The target is a DUF3783 domain-containing protein from Eubacteriales.

Target sequence: MRGATILVFHMERAKEKQIRLLCRRLNIEVIKVTAGDYQQKLGSLAGIVGFAKEAVEESDEFDGEMLIFSGMDSAAVDRFLEEYRKDGIEPVALKAVITPHNIFWTAEKVYRELEREHGSLH

Starting minibinder sequence: NIPTRAEEEIAAELFEKFFDRNPEIFSEWAANGSLSPAHEEKLRAFFREELGGDEEMVEDGIDYMRALGAYLHQ

Predicted starting complex, target first:
């Protein structure tokens, strides 16, 4: 199975570079996901064995940024977020871990659910 | 016996179909990273039906399910 990976969505190049440098230091792979792939399943985007990419229609661009963590337990995610804060990188509001529940969801579905949850807390 | 990439893709598609039909079994797998022997037998029977009785592919699918569950439940 694939090692620690972070999927990055709708992020400015300078911020993406900061995240890539941090991930390189932490031995985390970074995969940029563009709108052409938003209808792909999370498992496919993360390169999880058994999840092939399919022919999909391009989605509208997201309104905000998103990070999706794959192959990382809670300790690994906590370490990443701590180092992220130490590096002074602007926060990303929408974050999730790939789980058995969401691995079959499309990136767009995950984004919409996180966007809804974030909106209801504010 | 370790399945090939194409076999794992078939297994993942069949998993999704099985779990859509059996939401309580999906909840068990999602919570535990594994299935009880009884629920694993239901999945095995489903694979047999879908794969035309190819027992090697059936067992490869079960092995894939176990590996994926362990990976996601870490």
């Amino acid at each position: 199975m694939r090692g620690a990976t972070i999927l990055v969505f709708h992020m400015e190049r300078a911020k993406e570079k900061q995240i890539r440098l941090l991930c390189r230091r932490l031995n985390i792979e970074v995969i940029k996901v563009t709108a052409g792939d938003y209808q792909q399943k999370l498992g496919s985007l993360a390169g999880i064995v058994g999840f092939a990419k399919e022919a999909v229609e391009e989605s509208d661009e997201f309104d905000g940024e998103m990070l999706i963590f794959s192959g990382m337990d809670s300790a690994a995610v906590d370490r990443f977020l701590e180092e992220y804060r130490k590096d002074g990188i602007e926060p990303v509001a929408l974050k999730a871990v790939i789980t058995p529940h969401n691995i079959f969801w499309t990136a767009e579905k995950v984004y919409r659910e996180l966007e809804r949850e974030h909106g209801s807390l504010h | 016996n370790i399945p090939t990439r194409a076999e794992e893709e078939i297994a993942a598609e069949l998993f999704e179909k099985f779990f859509d039909r059996n939401p309580e079994i999906f909840s068990e797998w999602a919570a535990n990273g594994s299935l009880s022997p009884a629920h694993e037998e239901k999945l095995r029977a489903f694979f047999r039906e879908e794969l035309g009785g190819d027992e090697e592919m059936v067992e490869d699918g079960i092995d894939y399910m176990r590996a994926l569950g362990a990976y996601l439940h870490q």

All structures and binding effects described here are computed predictions, not measurements.

The first step is E16D+A67T+L72K. Binder E16 forms a salt bridge with target K41 and rests against F104, binder A67 grazes target M1, and binder L72 sits against target P100 and I103. The combination is likely a large setback, and the starting design remains the parent sequence. The variant cannot be placed reliably on the target. Shortening the acid may strain the salt bridge, and lysine may suit the nonpolar patch poorly, but these effects cannot be separated.

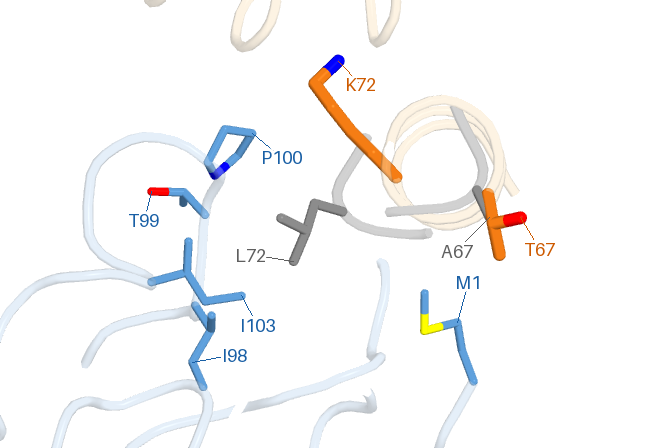
L72K and A67T laid onto the parent's pose near target M1, I98, T99, P100 and I103, with old side chains gray, new ones orange and target residues blue. These views use one predicted model apiece and draw its polar contacts as dashes; some don't hold up in repeat predictions, and the text doesn't count them.

Next comes E8A+E13K+S27D. On helix 1, E8 touches target V49 and E13 lies near the similarly charged target E54, while S27 on helix 2 has no steady partner. The change seems to help predicted binding, and all three substitutions are carried forward. A8 still meets V49, K13 brushes E54, and D27 just reaches target H101. Relief of charge repulsion is a plausible reason, although E13K is not tested alone.

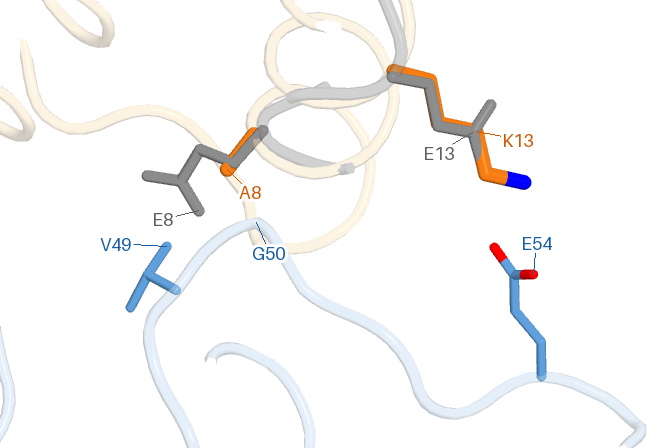
E8A and E13K beside target V49, G50 and E54.

Y64R replaces a helix 4 tyrosine that lies against target V49 and G50 and hydrogen bonds to the V49 backbone. Should the binder carry Y64R, its affinity is predicted to fall sharply, so Y64 stays. Arginine only skims V49, and binder F26 loses contact with target F104. A flexible, charged chain probably cannot replace both the ring's flat surface and its hydrogen bond.

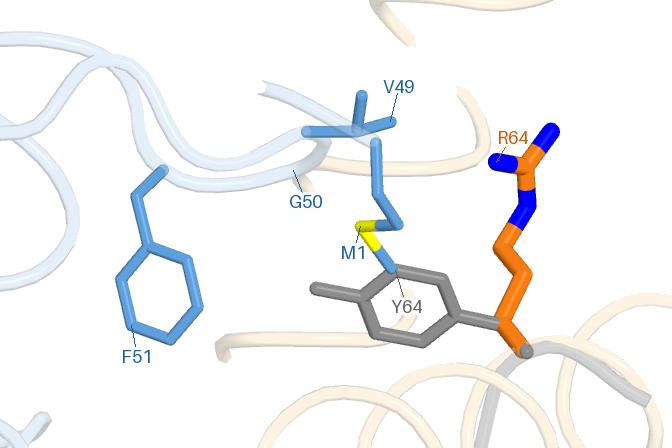
Y64R with target M1, V49, G50 and F51.

D60K reverses the charge at a helix 4 position with no lasting target contact. It is likely an improvement and joins the parent sequence. Lysine finds no steady partner either, so the contacts do not explain the gain. Longer-range electrostatics is one possibility.

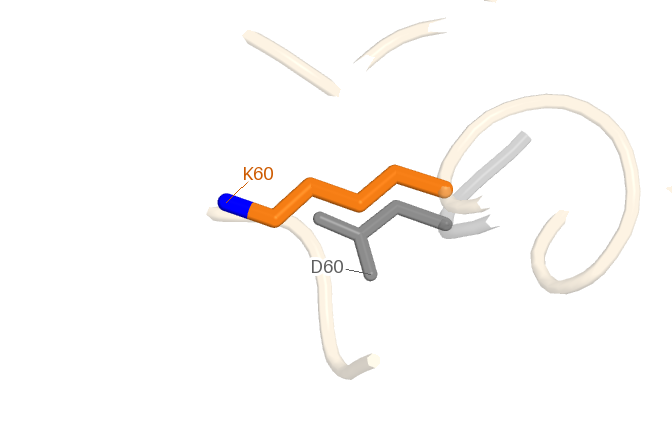
D60K, with no target residue near enough to be drawn.

E9I puts a branched hydrocarbon where a helix 1 glutamate lies along target G50 and A52. The change seems to do nothing to predicted binding, and E9 is retained. Isoleucine touches the same residues, which suggests that this contact does not depend on charge.

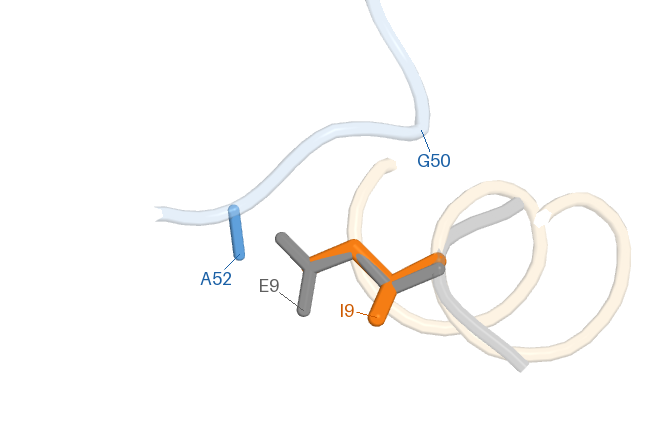
E9I next to target G50 and A52.

L72V shortens the helix 4 leucine that meets target P100 and I103. With this substitution, affinity is expected to fall, and the parent keeps L72. Valine holds P100 but loses I103. Binder Y71 gains hydrogen bonds to target S70 and the G71 backbone, yet these apparently do not make up for the lost nonpolar packing.

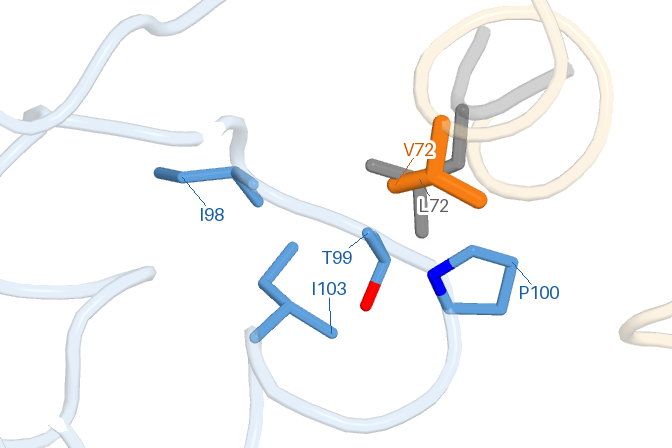
L72V with target I98, T99, P100 and I103.

The next step is F15Y+A30S+L72H. F15 on helix 1 has no steady target contact, A30 on helix 2 touches target H101, and L72 covers target P100 and I103. The set is likely a major setback and is dropped. No dependable bound arrangement emerges. A polar ring in place of leucine is a reasonable suspect, given the sensitivity to valine, but the other substitutions may contribute.

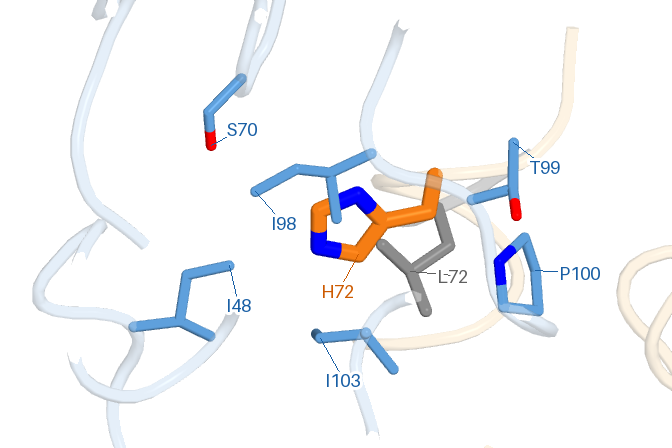
L72H with target I48, S70, I98, T99, P100 and I103.

E9Y+A30L+L68M alters three helices, at E9 beside target G50 and A52, A30 beside target H101, and L68 against target M1 and F51. The change seems to hurt predicted binding badly, and the parent sequence stands. The binder's placement is too uncertain to assign contacts. Larger side chains at 9 and 30 might crowd the target's loops, or methionine might fit less well at 68.

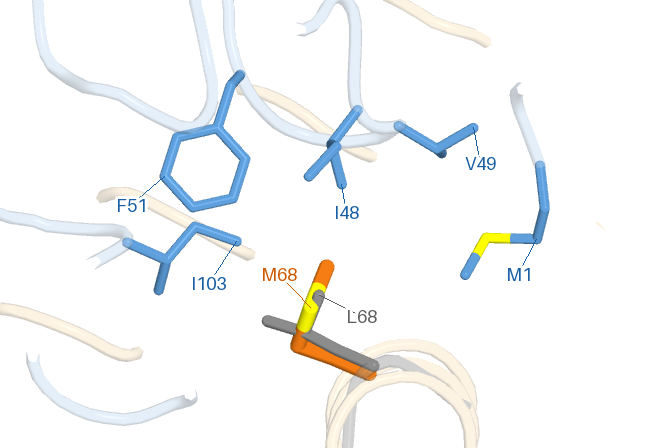
L68M with target M1, I48, V49, F51 and I103.

F15L exchanges the helix 1 phenylalanine, which has no regular partner on the target, for a smaller nonpolar residue. Should the binder carry F15L, its modelled affinity rises, so the substitution is kept. L15 also lacks a steady contact, leaving the gain unexplained at the interface. Leucine favors helices and may help the binder's own fold.

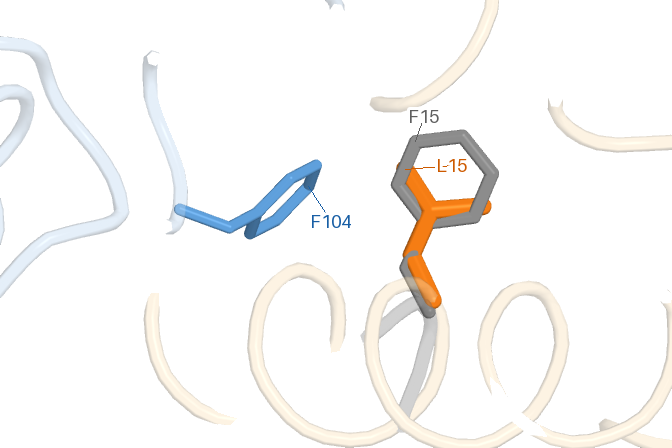
F15L near target F104.

In F26L+A67I, the helix 2 phenylalanine starts against target P100, H101 and F104, and the helix 4 alanine just reaches target M1. The pair is likely an improvement and enters the parent sequence. L26 keeps only H101, I67 still grazes M1, and binder D27 gains a hydrogen bond to H101. Binder A30, L68 and L72 lose contact with target H101, F51 and T99, respectively. The new bond may outweigh the lost packing, though neither substitution can be credited alone.

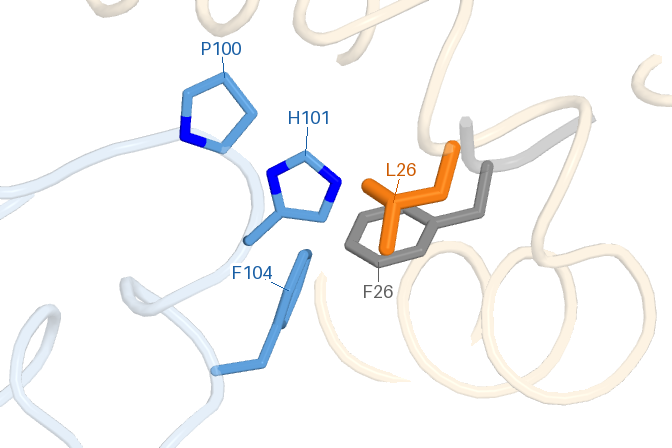
F26L with target P100, H101 and F104.

L26A trims the leucine now resting on target H101. The change seems to hurt in the prediction, so L26 remains. Alanine has no steady target contact, and binder D27 loses its hydrogen bond to H101, although binder A30 touches that histidine again. Position 26 probably needs enough bulk to support this arrangement.

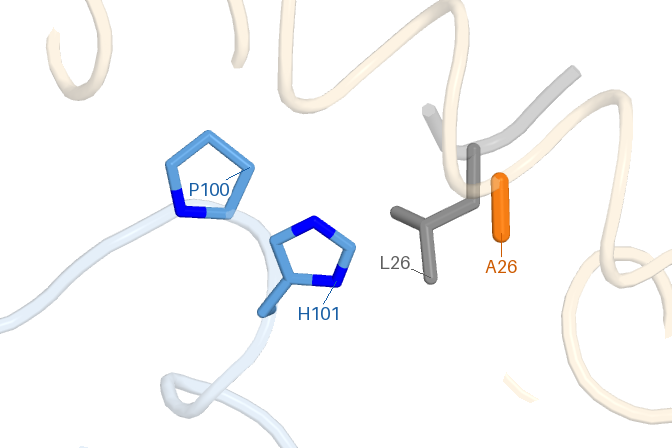
L26A beside target P100 and H101.

E16F+I67L+L72I replaces the glutamate at target K41 and F104, the isoleucine skimming target M1, and the leucine on target P100 and I103. With all three, affinity is predicted to drop steeply, and none is kept. F16 meets target F51 and F104, L67 still skims M1, and I72 adds target T99 to the leucine's contacts. However, the K41 salt bridge disappears, as does one that binder K13 makes with target E54 in the parent. Extra nonpolar contact seems a poor trade for these charge pairs, though isoleucine's shape at 72 could also matter.

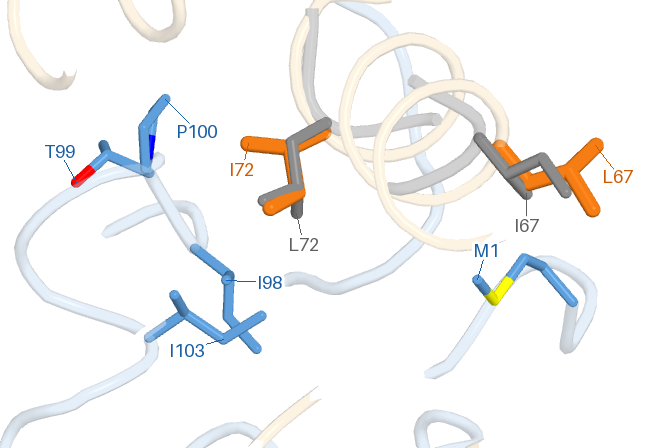
L72I and I67L with target M1, I98, T99, P100 and I103.

L26M+Y71L+L72H changes the leucines at target H101 and at target P100 and I103. It also replaces Y71 on helix 4, which lies against target M1, I48 and G71 and hydrogen bonds to the target's R2 backbone. This is likely a large setback, and the parent is unchanged. M26 reaches target H101 and F104, H72 meets I48 and P100, and L71 retains only M1. Neighboring contacts shift too, with binder L15 replacing F19 against F104. Lost tyrosine contacts and a polar residue at 72 are both plausible causes.

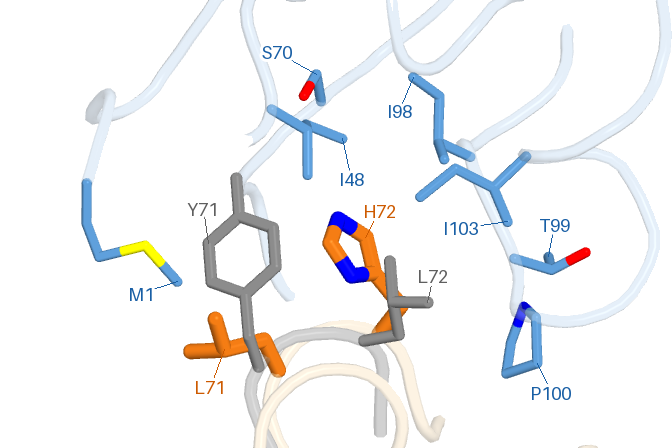
L72H and Y71L with target residues including M1, I48, P100 and I103.

Y71W places a larger aromatic ring where tyrosine meets target M1, I48, G71 and the R2 backbone. The change seems to make no difference to computed binding, so Y71 stays. Tryptophan preserves the packing without the hydrogen bond, suggesting that a broad ring may matter more here than that bond.

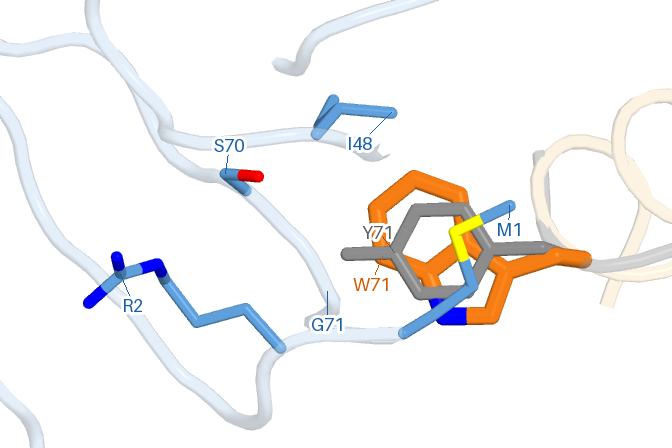
Y71W with target M1, R2, I48, S70 and G71.

E9D+D27Y+Y71Q changes the glutamate along target G50 and A52, the aspartate bonded to target H101, and the same tyrosine. Should the binder carry this set, its affinity is expected to fall, and it is not adopted. D9 keeps G50 and hydrogen bonds to the A52 backbone, but Y27 merely brushes H101, and Q71 touches only target M1. Binder W29 and L68 also part from target F104 and M1, respectively. Losing the ring at 71 and the bond at 27 may together account for the decline.

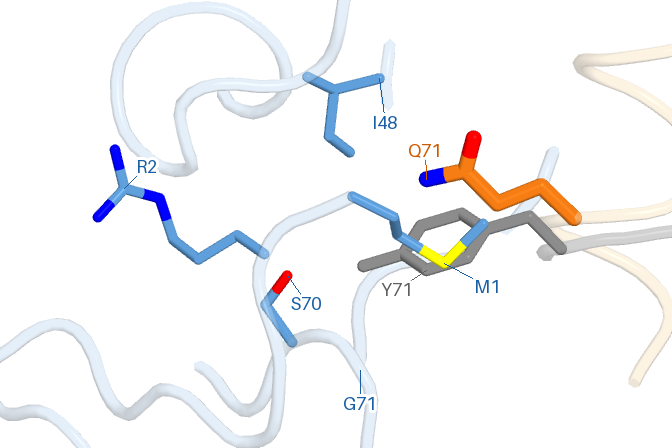
Y71Q with target M1, R2, I48, S70 and G71.

L26E introduces a charge where leucine leans on target H101. It is likely a setback, so leucine is retained. Glutamate still reaches H101, but binder W29 loses target F104. A carboxylate is costly to strip of water and probably suits these largely nonpolar surroundings poorly.

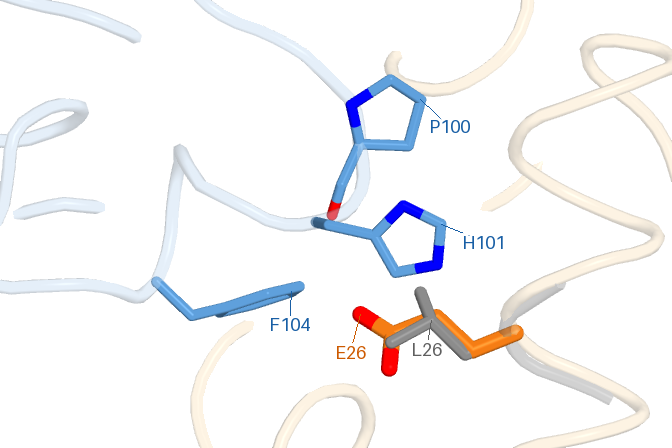
L26E with target P100, H101 and F104.

The best design of the series carries E8A+E13K+F15L+F26L+S27D+D60K+A67I. It is predicted to bind far better than the start, with a confidently modelled interface.

Final sequence: NIPTRAEAEIAAKLLEKFFDRNPEILDEWAANGSLSPAHEEKLRAFFREELGGDEEMVEKGIDYMRILGAYLHQ

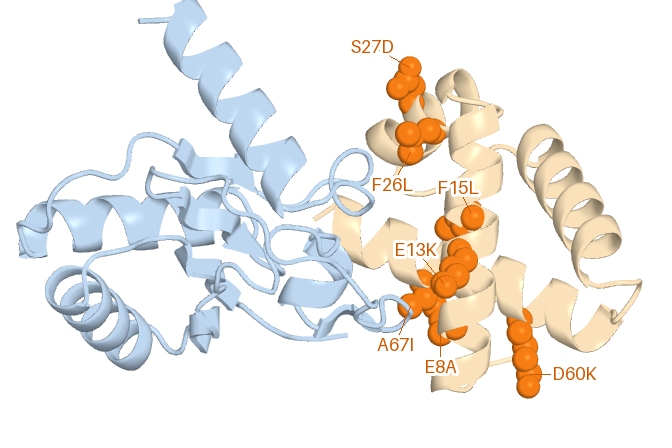
The whole final complex, with the target pale blue, the binder pale orange and side chains that differ from the start as orange spheres.

Against this target, the predictions favor aromatic and nonpolar side chains on binder helix 4: tyrosine at 64 for target V49 and G50, tyrosine or tryptophan at 71 for target M1, I48 and G71, and leucine at 72 to span target P100 and I103. Binder L68 adds contact with M1. On helix 2, the favored design sets leucine at 26 and a hydrogen-bonding aspartate at 27 against target H101, while W29 covers target P100 and F104.

On helix 1, it pairs K13 with target E54 and E16 with target K41, although neither charge is tested alone. Alanines at 8 and 12 lie along target V49 to F51, binder F19 meets target F104, and position 9 tolerates isoleucine. Binder L15 and K60 are favored without steady target contacts. The predictions argue against arginine at 64, valine at 72, and alanine or glutamate at 26. Less directly, they disfavor polar residues at 72, nonaromatic residues at 71, and giving up the salt bridges.